# Side-chain requirements of a minibinder against ribosome-binding factor A

An isoleucine projects from a helix of alphaproteobacterial ribosome-binding factor A, the target, and forms a hydrophobic ridge with neighbouring leucines. The starting design, a helical minibinder of 86 residues, covers this ridge and the nearby strands. All structures and binding outcomes here are predictions, unsupported by experimental measurement.

Target sequence: MKNTFINLSQRQLRVGEMVRQIISSCFQKDILNEPLFLNNPITVSKVKMSRDLKIANIFIMPLGGKKINEIIDVLNSNKFVFQKELAINIKTKFTPKIMFFLDDTFIEADKINTLLSKERVKKDL

Starting binder: SERFERMFRRLSPAYQEVFRSIARVGKEHGFSEEQAQKAFLRFLELVVKGKPHAAALYEALSVLTGDPELKMEIFRKTMRRILAAQ

Here is the predicted structure of the unmutated complex.
């Protein structure tokens, strides 16, 4: 029981990291060509795999700031594009199905953006 | 260095707290103050280039580590310290 449980957890973490790297690359390349993402970088904070490795729950932080709910809606409406990239790049028996969620940490990121946008950095710094 | 210190003193308290938070959290994870200064200068560079502040901070922490889990941990701790100082 313990060894089986530990090995499954390790595989979930390993596959989750593979998914995170592939999806993060998709955001870096802006594979949707989505204006909403311009100057609004999206960070994948974690990926939680189901025990059978068939579902990847992808948690994102839109660090660029505004229209957070719209970003989630766009991602989930277009998940088939990410699904295809995952199928091409992942080397598992089954390609996991994906779903996008907001990571609660984005609340703190938004507060950072608000706090520091009140201050100006001099150009010659 | 003296150059860093002169620049630092001219920054607003909010920006000074960004550096102090990077340095404190970085020290907890074994990074030097010199490494924290380099990360902070990268952060300022990215902000000047127009990156949103949280995104600039996240990217700047790559100066400390390429490990995505450690980078996220440092990022979360750093943001929490900055906000708590307000």
């Amino acid at each position: 029981m313990k060894n089986t449980f530990i090995n499954l957890s390790q595989r979930q973490l390993r596959v989750g990291e593979m998914v995170r790297q592939i999806i993060s690359s998709c955001f870096q390349k802006d594979i949707l060509n989505e204006p909403l993402f311009l100057n609004n970088p999206i960070t994948v904070s974690k990926v939680k795999m189901s025990r059978d490795l068939k579902i990847a729950n992808i948690f994102i932080m839109p660090l660029g700031g505004k229209k957070i709910n719209e970003i989630i809606d766009v991602l989930n409406s277009n998940k088939f594009v990410f699904q295809k990239e995952l199928a091409i790049n992942i080397k598992t028996k089954f390609t996991p199905k994906i779903m996008f969620f907001l990571d609660d940490t984005f609340i703190e990121a938004d507060k950072i953006n608000t706090l520091l946008s009140k201050e100006r950095v001099k150009k010659d710094l | 260095s003296e150059r860093f210190e002169r620049m630092f003193r001219r920054l607003s308290p909010a920006y000074q707290e960004v550096f102090r938070s990077i340095a404190r959290v970085g020290k907890e994870h074994g990074f030097s103050e010199e490494q924290a200064q380099k990360a902070f200068l990268r952060f300022l560079e990215l902000v000047v280039k127009g990156k949103p502040h949280a995104a600039a901070l996240y990217e700047a922490l790559s100066v400390l580590t390429g490990d995505p889990e450690l980078k996220m941990e440092i990022f979360r701790k750093t943001m929490r310290r900055i906000l708590a100082a307000q």

Each step mutates the binder and is judged against the parent sequence, meaning the best design so far.

## 1. Ala54 to Met

The Ala54 to Met mutant is classified as reducing predicted affinity. Methionine keeps alanine's packing on target Ala109 and backbone hydrogen bond to Asn113, and adds packing on Ile112 and Asn113. However, binder His53 loses its own bond to Asn113 and binder Met79 leaves target Glu108, suggesting that the bulk displaces neighbours.

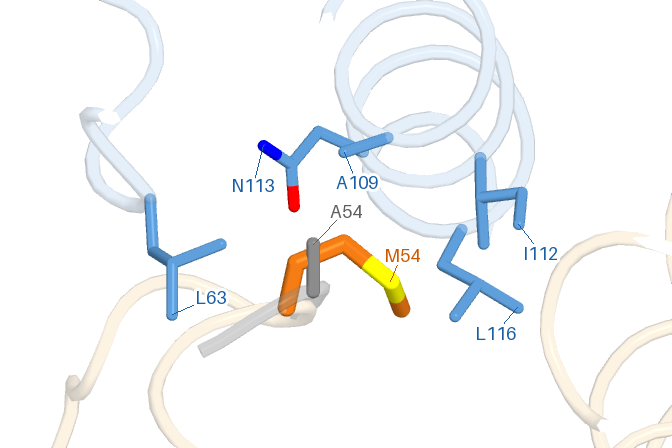
Ala54 to Met, with the old side chain gray, the new one orange, and target residues including Ala109, Ile112 and Asn113 blue. Only one of the repeated predictions is pictured each time, with dashes for its possible hydrogen bonds; the text follows the consensus of the predictions, so the two can differ.

## 2. Tyr15 to Met and His53 to Leu

When Tyr15 to Met and His53 to Leu enter the parent sequence, predicted binding declines sharply. Both original residues lie against target Leu116, with the tyrosine also reaching Glu119 and Val121. The mutant cannot be placed reliably, so neither mutation can be singled out.

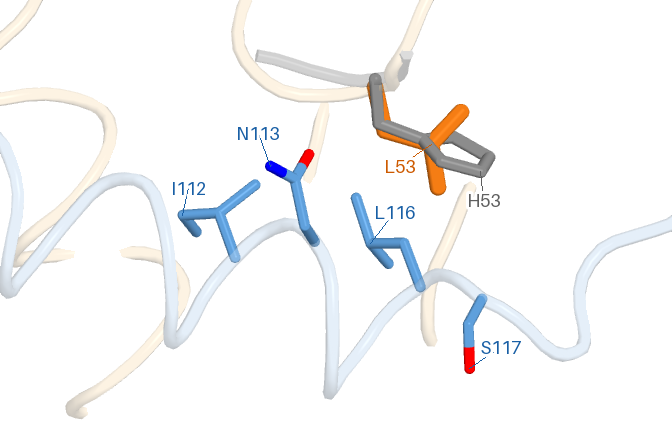
His53 to Leu beside target Asn113, Leu116 and Ser117.

## 3. Ala55 to Met and Phe75 to Tyr

Once Ala55 to Met and Phe75 to Tyr are introduced, the design is expected to bind much more weakly. Met55 adds target Pro41 to its Leu63 contact, while Tyr75 keeps target Met61 but loses Leu63. Contacts with target Gly64 and Thr43 also disappear. Extra bulk or a hydroxyl may disturb this largely nonpolar patch.

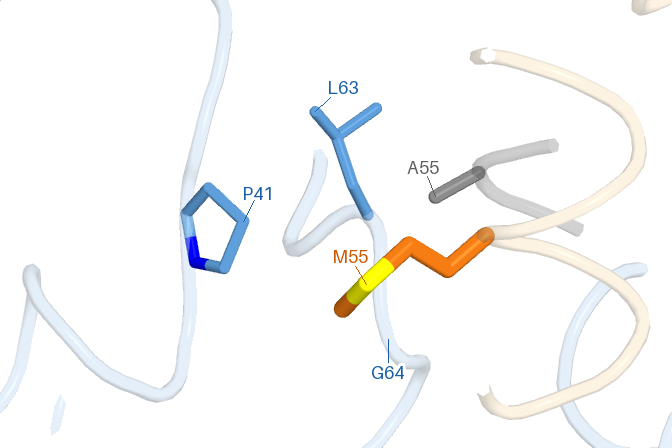
Ala55 to Met beside target Pro41, Leu63 and Gly64.

## 4. Glu45 to Ser and Val48 to Lys

Glu45 to Ser with Val48 to Lys is predicted to be roughly affinity-neutral. Position 45 has no persistent partner in either form. Position 48 trades packing on target Val121 for a glancing contact with Leu125, suggesting that the valine is dispensable.

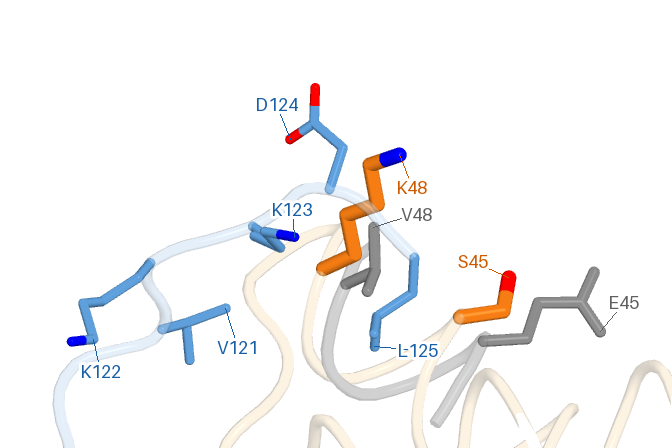
Val48 to Lys and Glu45 to Ser, with target Val121 through Leu125.

## 5. Val18 to Trp and Pro52 to Thr

When Val18 to Trp and Pro52 to Thr are introduced, modelled binding falls steeply. The original residues meet target Leu116 and Gly64, respectively, and no dependable complex emerges for the mutant. Crowding by tryptophan or loosening of the proline's loop could be responsible.

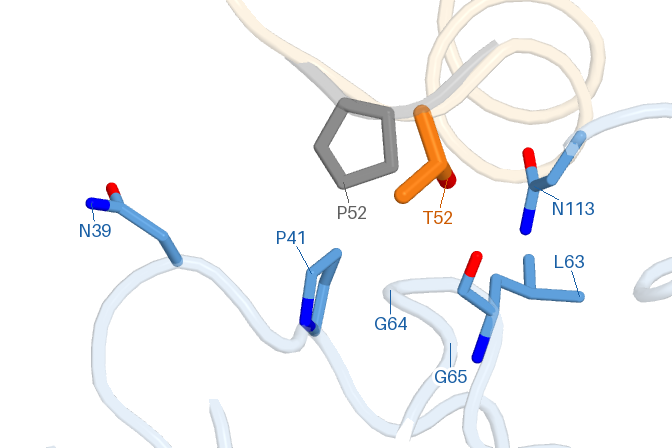
Pro52 to Thr, overlaid on the parent's pose near target Pro41 and Gly64.

## 6. Arg76 to Lys

With Arg76 to Lys, the design becomes a tighter predicted binder. Lysine preserves the salt bridge to target Asp103 and the packing on Thr105, but lacks arginine's hydrogen bond to that threonine. The contacts do not explain the gain. This mutant becomes the parent sequence.

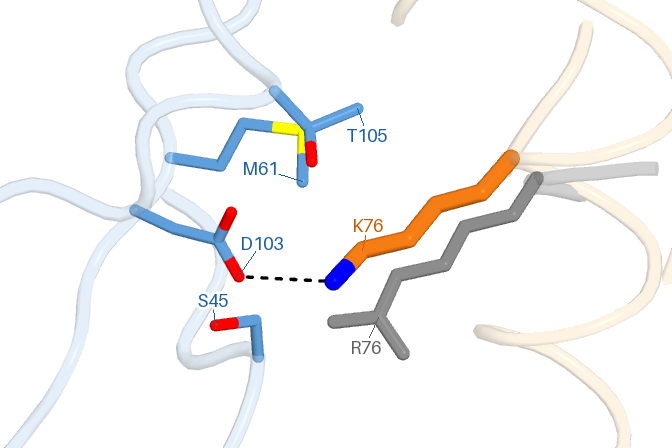
Arg76 to Lys beside target Asp103 and Thr105.

## 7. Leu83 to Gly

Leu83 to Gly is computed to be affinity-reducing. Leucine rests against target Glu108, Lys111 and Ile112, whereas glycine only grazes Ile112. Removing the side chain probably uncovers the ridge and may also destabilize the binder's helix.

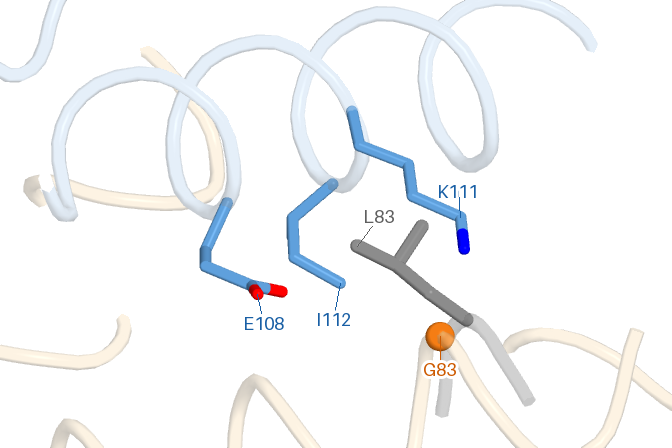
Leu83 to Gly facing target Glu108, Lys111 and Ile112.

## 8. Ala14 to Lys and Val48 to Trp

When Ala14 to Lys and Val48 to Trp are added, predicted binding holds steady. Where alanine brushes target Leu116, lysine reaches Leu115 and forms a salt bridge with Glu119, although binder Ser12 loses that glutamate. Trp48 retains target Val121 but not Lys123, which valine touches in this parent. Gains and losses may cancel, and neither mutation is kept.

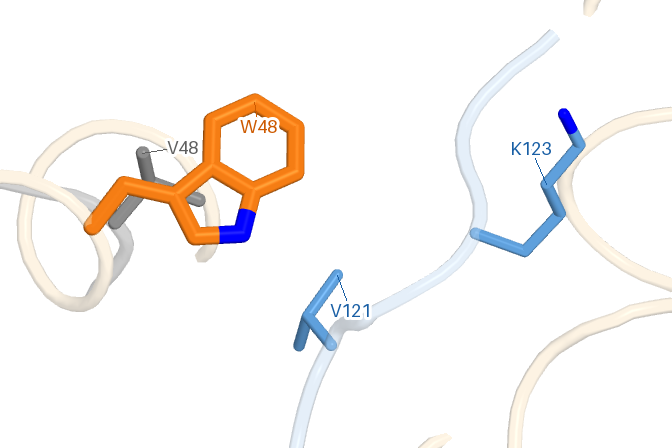
Val48 to Trp beside target Val121 and Lys123.

## 9. Leu83 to Met

Leu83 to Met yields a weaker predicted binder. Methionine holds target Lys111 and Ile112 but loses Glu108, and binder Glu69 now lies near the like-charged target Glu17. Taken with the glycine result, this suggests that leucine's branched shape suits the site.

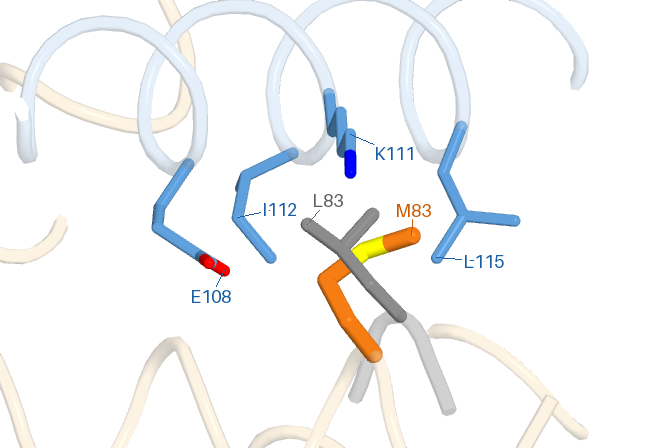
Leu83 to Met facing target Glu108, Lys111 and Ile112.

## 10. Pro52 to Leu and Gln86 to Trp

Pro52 to Leu with Gln86 to Trp is classified as greatly reducing predicted affinity. In the parent, the proline contacts target Pro41 and Gly64, and the glutamine contacts Leu115. The mutant's placement is uncertain. As in step 5, losing proline's rigidity may matter, but a second mutation again confounds the comparison.

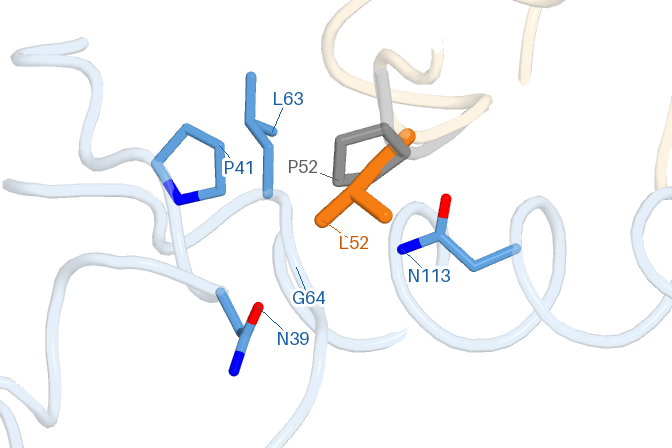
Pro52 to Leu, overlaid on the parent's pose near target Pro41 and Gly64.

## 11. Val48 to Glu and Phe75 to Arg

When Val48 to Glu and Phe75 to Arg are introduced, computed binding declines severely, leaving no trustworthy arrangement. Phenylalanine's partners, target Met61 and Leu63, offer nothing to offset a buried charge. Since position 48 tolerates other replacements, arginine is the likelier cause, though it is not tested alone.

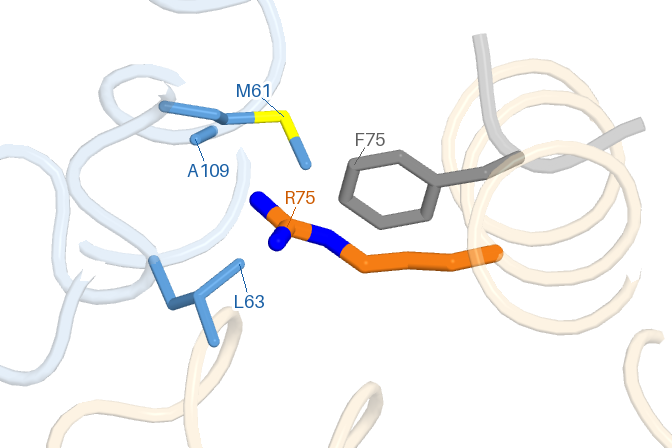
Phe75 to Arg beside target Met61, Leu63 and Ala109.

## 12. Met79 to Leu and Gln86 to Tyr

Once Met79 to Leu and Gln86 to Tyr are made, the binder is predicted to be weaker. Position 79 still meets target Glu108, Ala109 and Ile112, and position 86 still meets Leu115. Binder Arg80 loses its packing on target Glu108, but the contacts otherwise explain little.

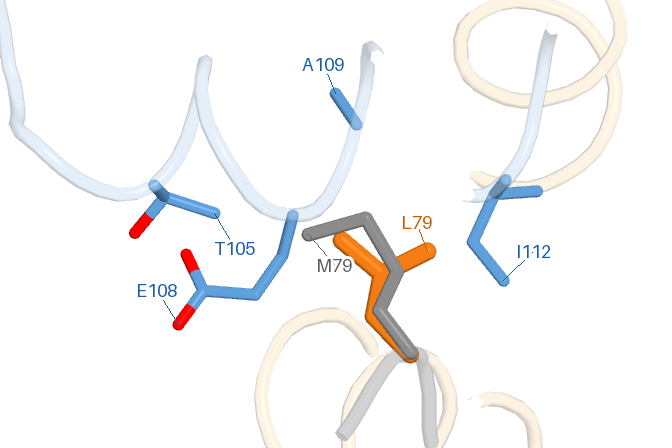
Met79 to Leu facing target Glu108, Ala109 and Ile112.

## 13. Tyr58 to Met

Tyr58 to Met is predicted to be affinity-reducing. The ring spans target Thr43 and Leu63, whereas methionine reaches only Leu63; binder Met7 also loses target Leu125. A broad aromatic face appears to cover this surface better than a flexible chain.

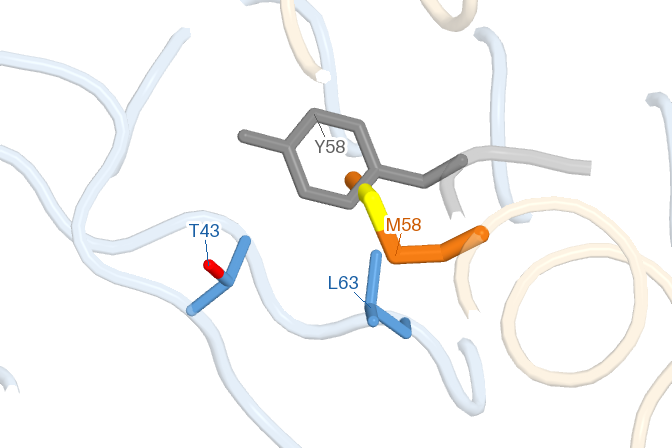
Tyr58 to Met beside target Thr43 and Leu63.

## 14. Phe43 to Met and Leu44 to Ile

When Phe43 to Met and Leu44 to Ile enter the parent sequence, modelled binding declines. Binder position 43 only skims target Leu116 in either form, while isoleucine gives up most of leucine's contact with Val121. That loss may outweigh a new hydrogen bond from binder His53 to the backbone of target Leu116.

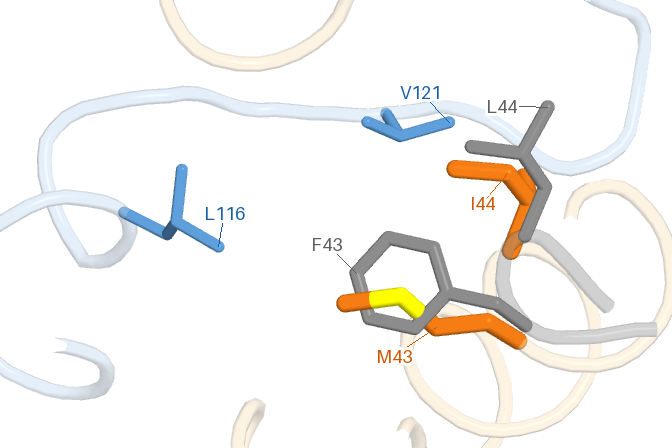
Leu44 to Ile and Phe43 to Met near target Leu116 and Val121.

## 15. Ala54 to Arg and Leu83 to Lys

With Ala54 to Arg and Leu83 to Lys, the design becomes a far weaker predicted binder. No convincing complex is obtained. The alanine sits against target Leu63 and Ala109, and the leucine against Ile112, so long charged replacements plausibly fit poorly at either site.

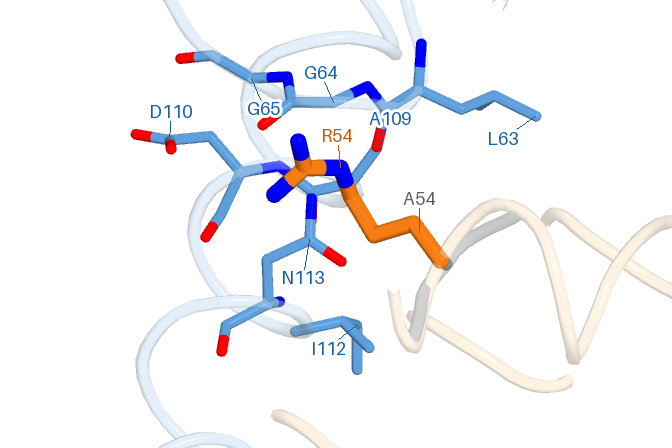
Ala54 to Arg, overlaid on the parent's pose near target Leu63, Ala109 and Asn113.

## 16. Val47 to Ala and Val48 to Asp

Val47 to Ala with Val48 to Asp is classified as greatly enhancing predicted affinity. Aspartate exchanges valine's packing on target Val121 and Lys123 for a salt bridge with Arg120, and the faint contact of position 47 moves from Val121 to Arg120.

Binder Arg9 and Arg10 gain backbone hydrogen bonds with target Lys122, and binder Ser12 bonds to the backbone of target Glu119, while some packing on Glu119 and Leu125 is lost. The target loop appears to settle into a new arrangement around the salt bridge, although neither mutation is isolated. Both are carried forward.

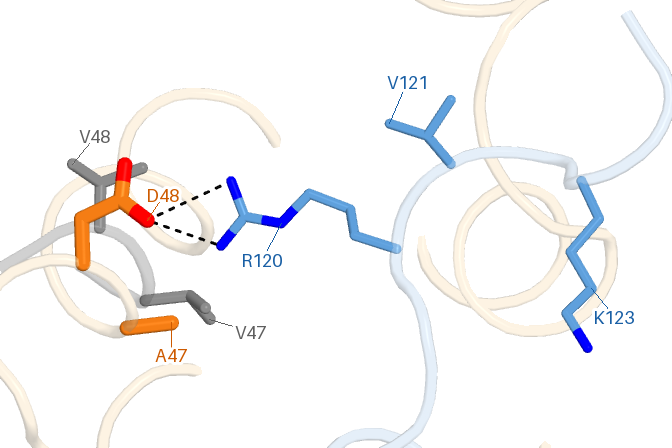
Val48 to Asp and Val47 to Ala beside target Arg120, Val121 and Lys123.

## What the target asks of a binder

The best design combines Val47 to Ala, Val48 to Asp and Arg76 to Lys. Its interface is confidently modelled, and its predicted binding is far better than that of the start.

Final binder: SERFERMFRRLSPAYQEVFRSIARVGKEHGFSEEQAQKAFLRFLELADKGKPHAAALYEALSVLTGDPELKMEIFKKTMRRILAAQ

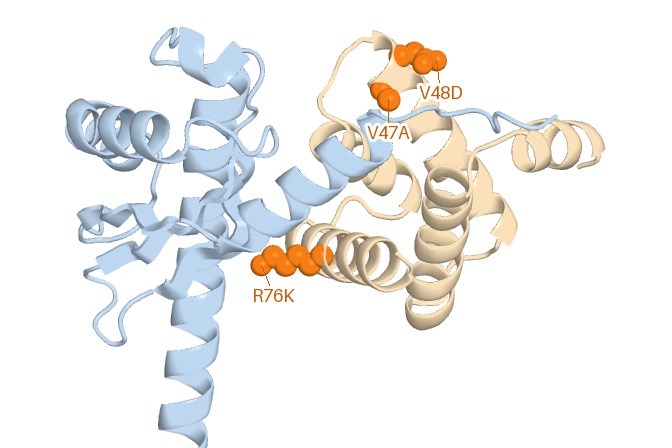
The final complex, with the target pale blue, the binder pale orange and the mutated side chains as orange spheres.

Along the target helix, the predictions favor closely fitted nonpolar side chains: binder Leu83 and probably Met79 against target Ile112, and a small Ala54 where the binder backbone bonds to target Asn113. Binder Tyr15, Val18 and His53 cover target Leu116, though none is tested alone. Around target Leu63, the predictions favor aromatic Tyr58 and, on paired evidence, Phe75, a compact Ala55 and a rigid Pro52 nearby.

Charge is favored opposite particular partners: Lys76 facing target Asp103, and Asp48, together with Ala47, facing target Arg120. The predictions argue against enlarging position 54, exchanging Leu83 or Tyr58 for smaller or more flexible side chains, and placing charges against the hydrophobic patches.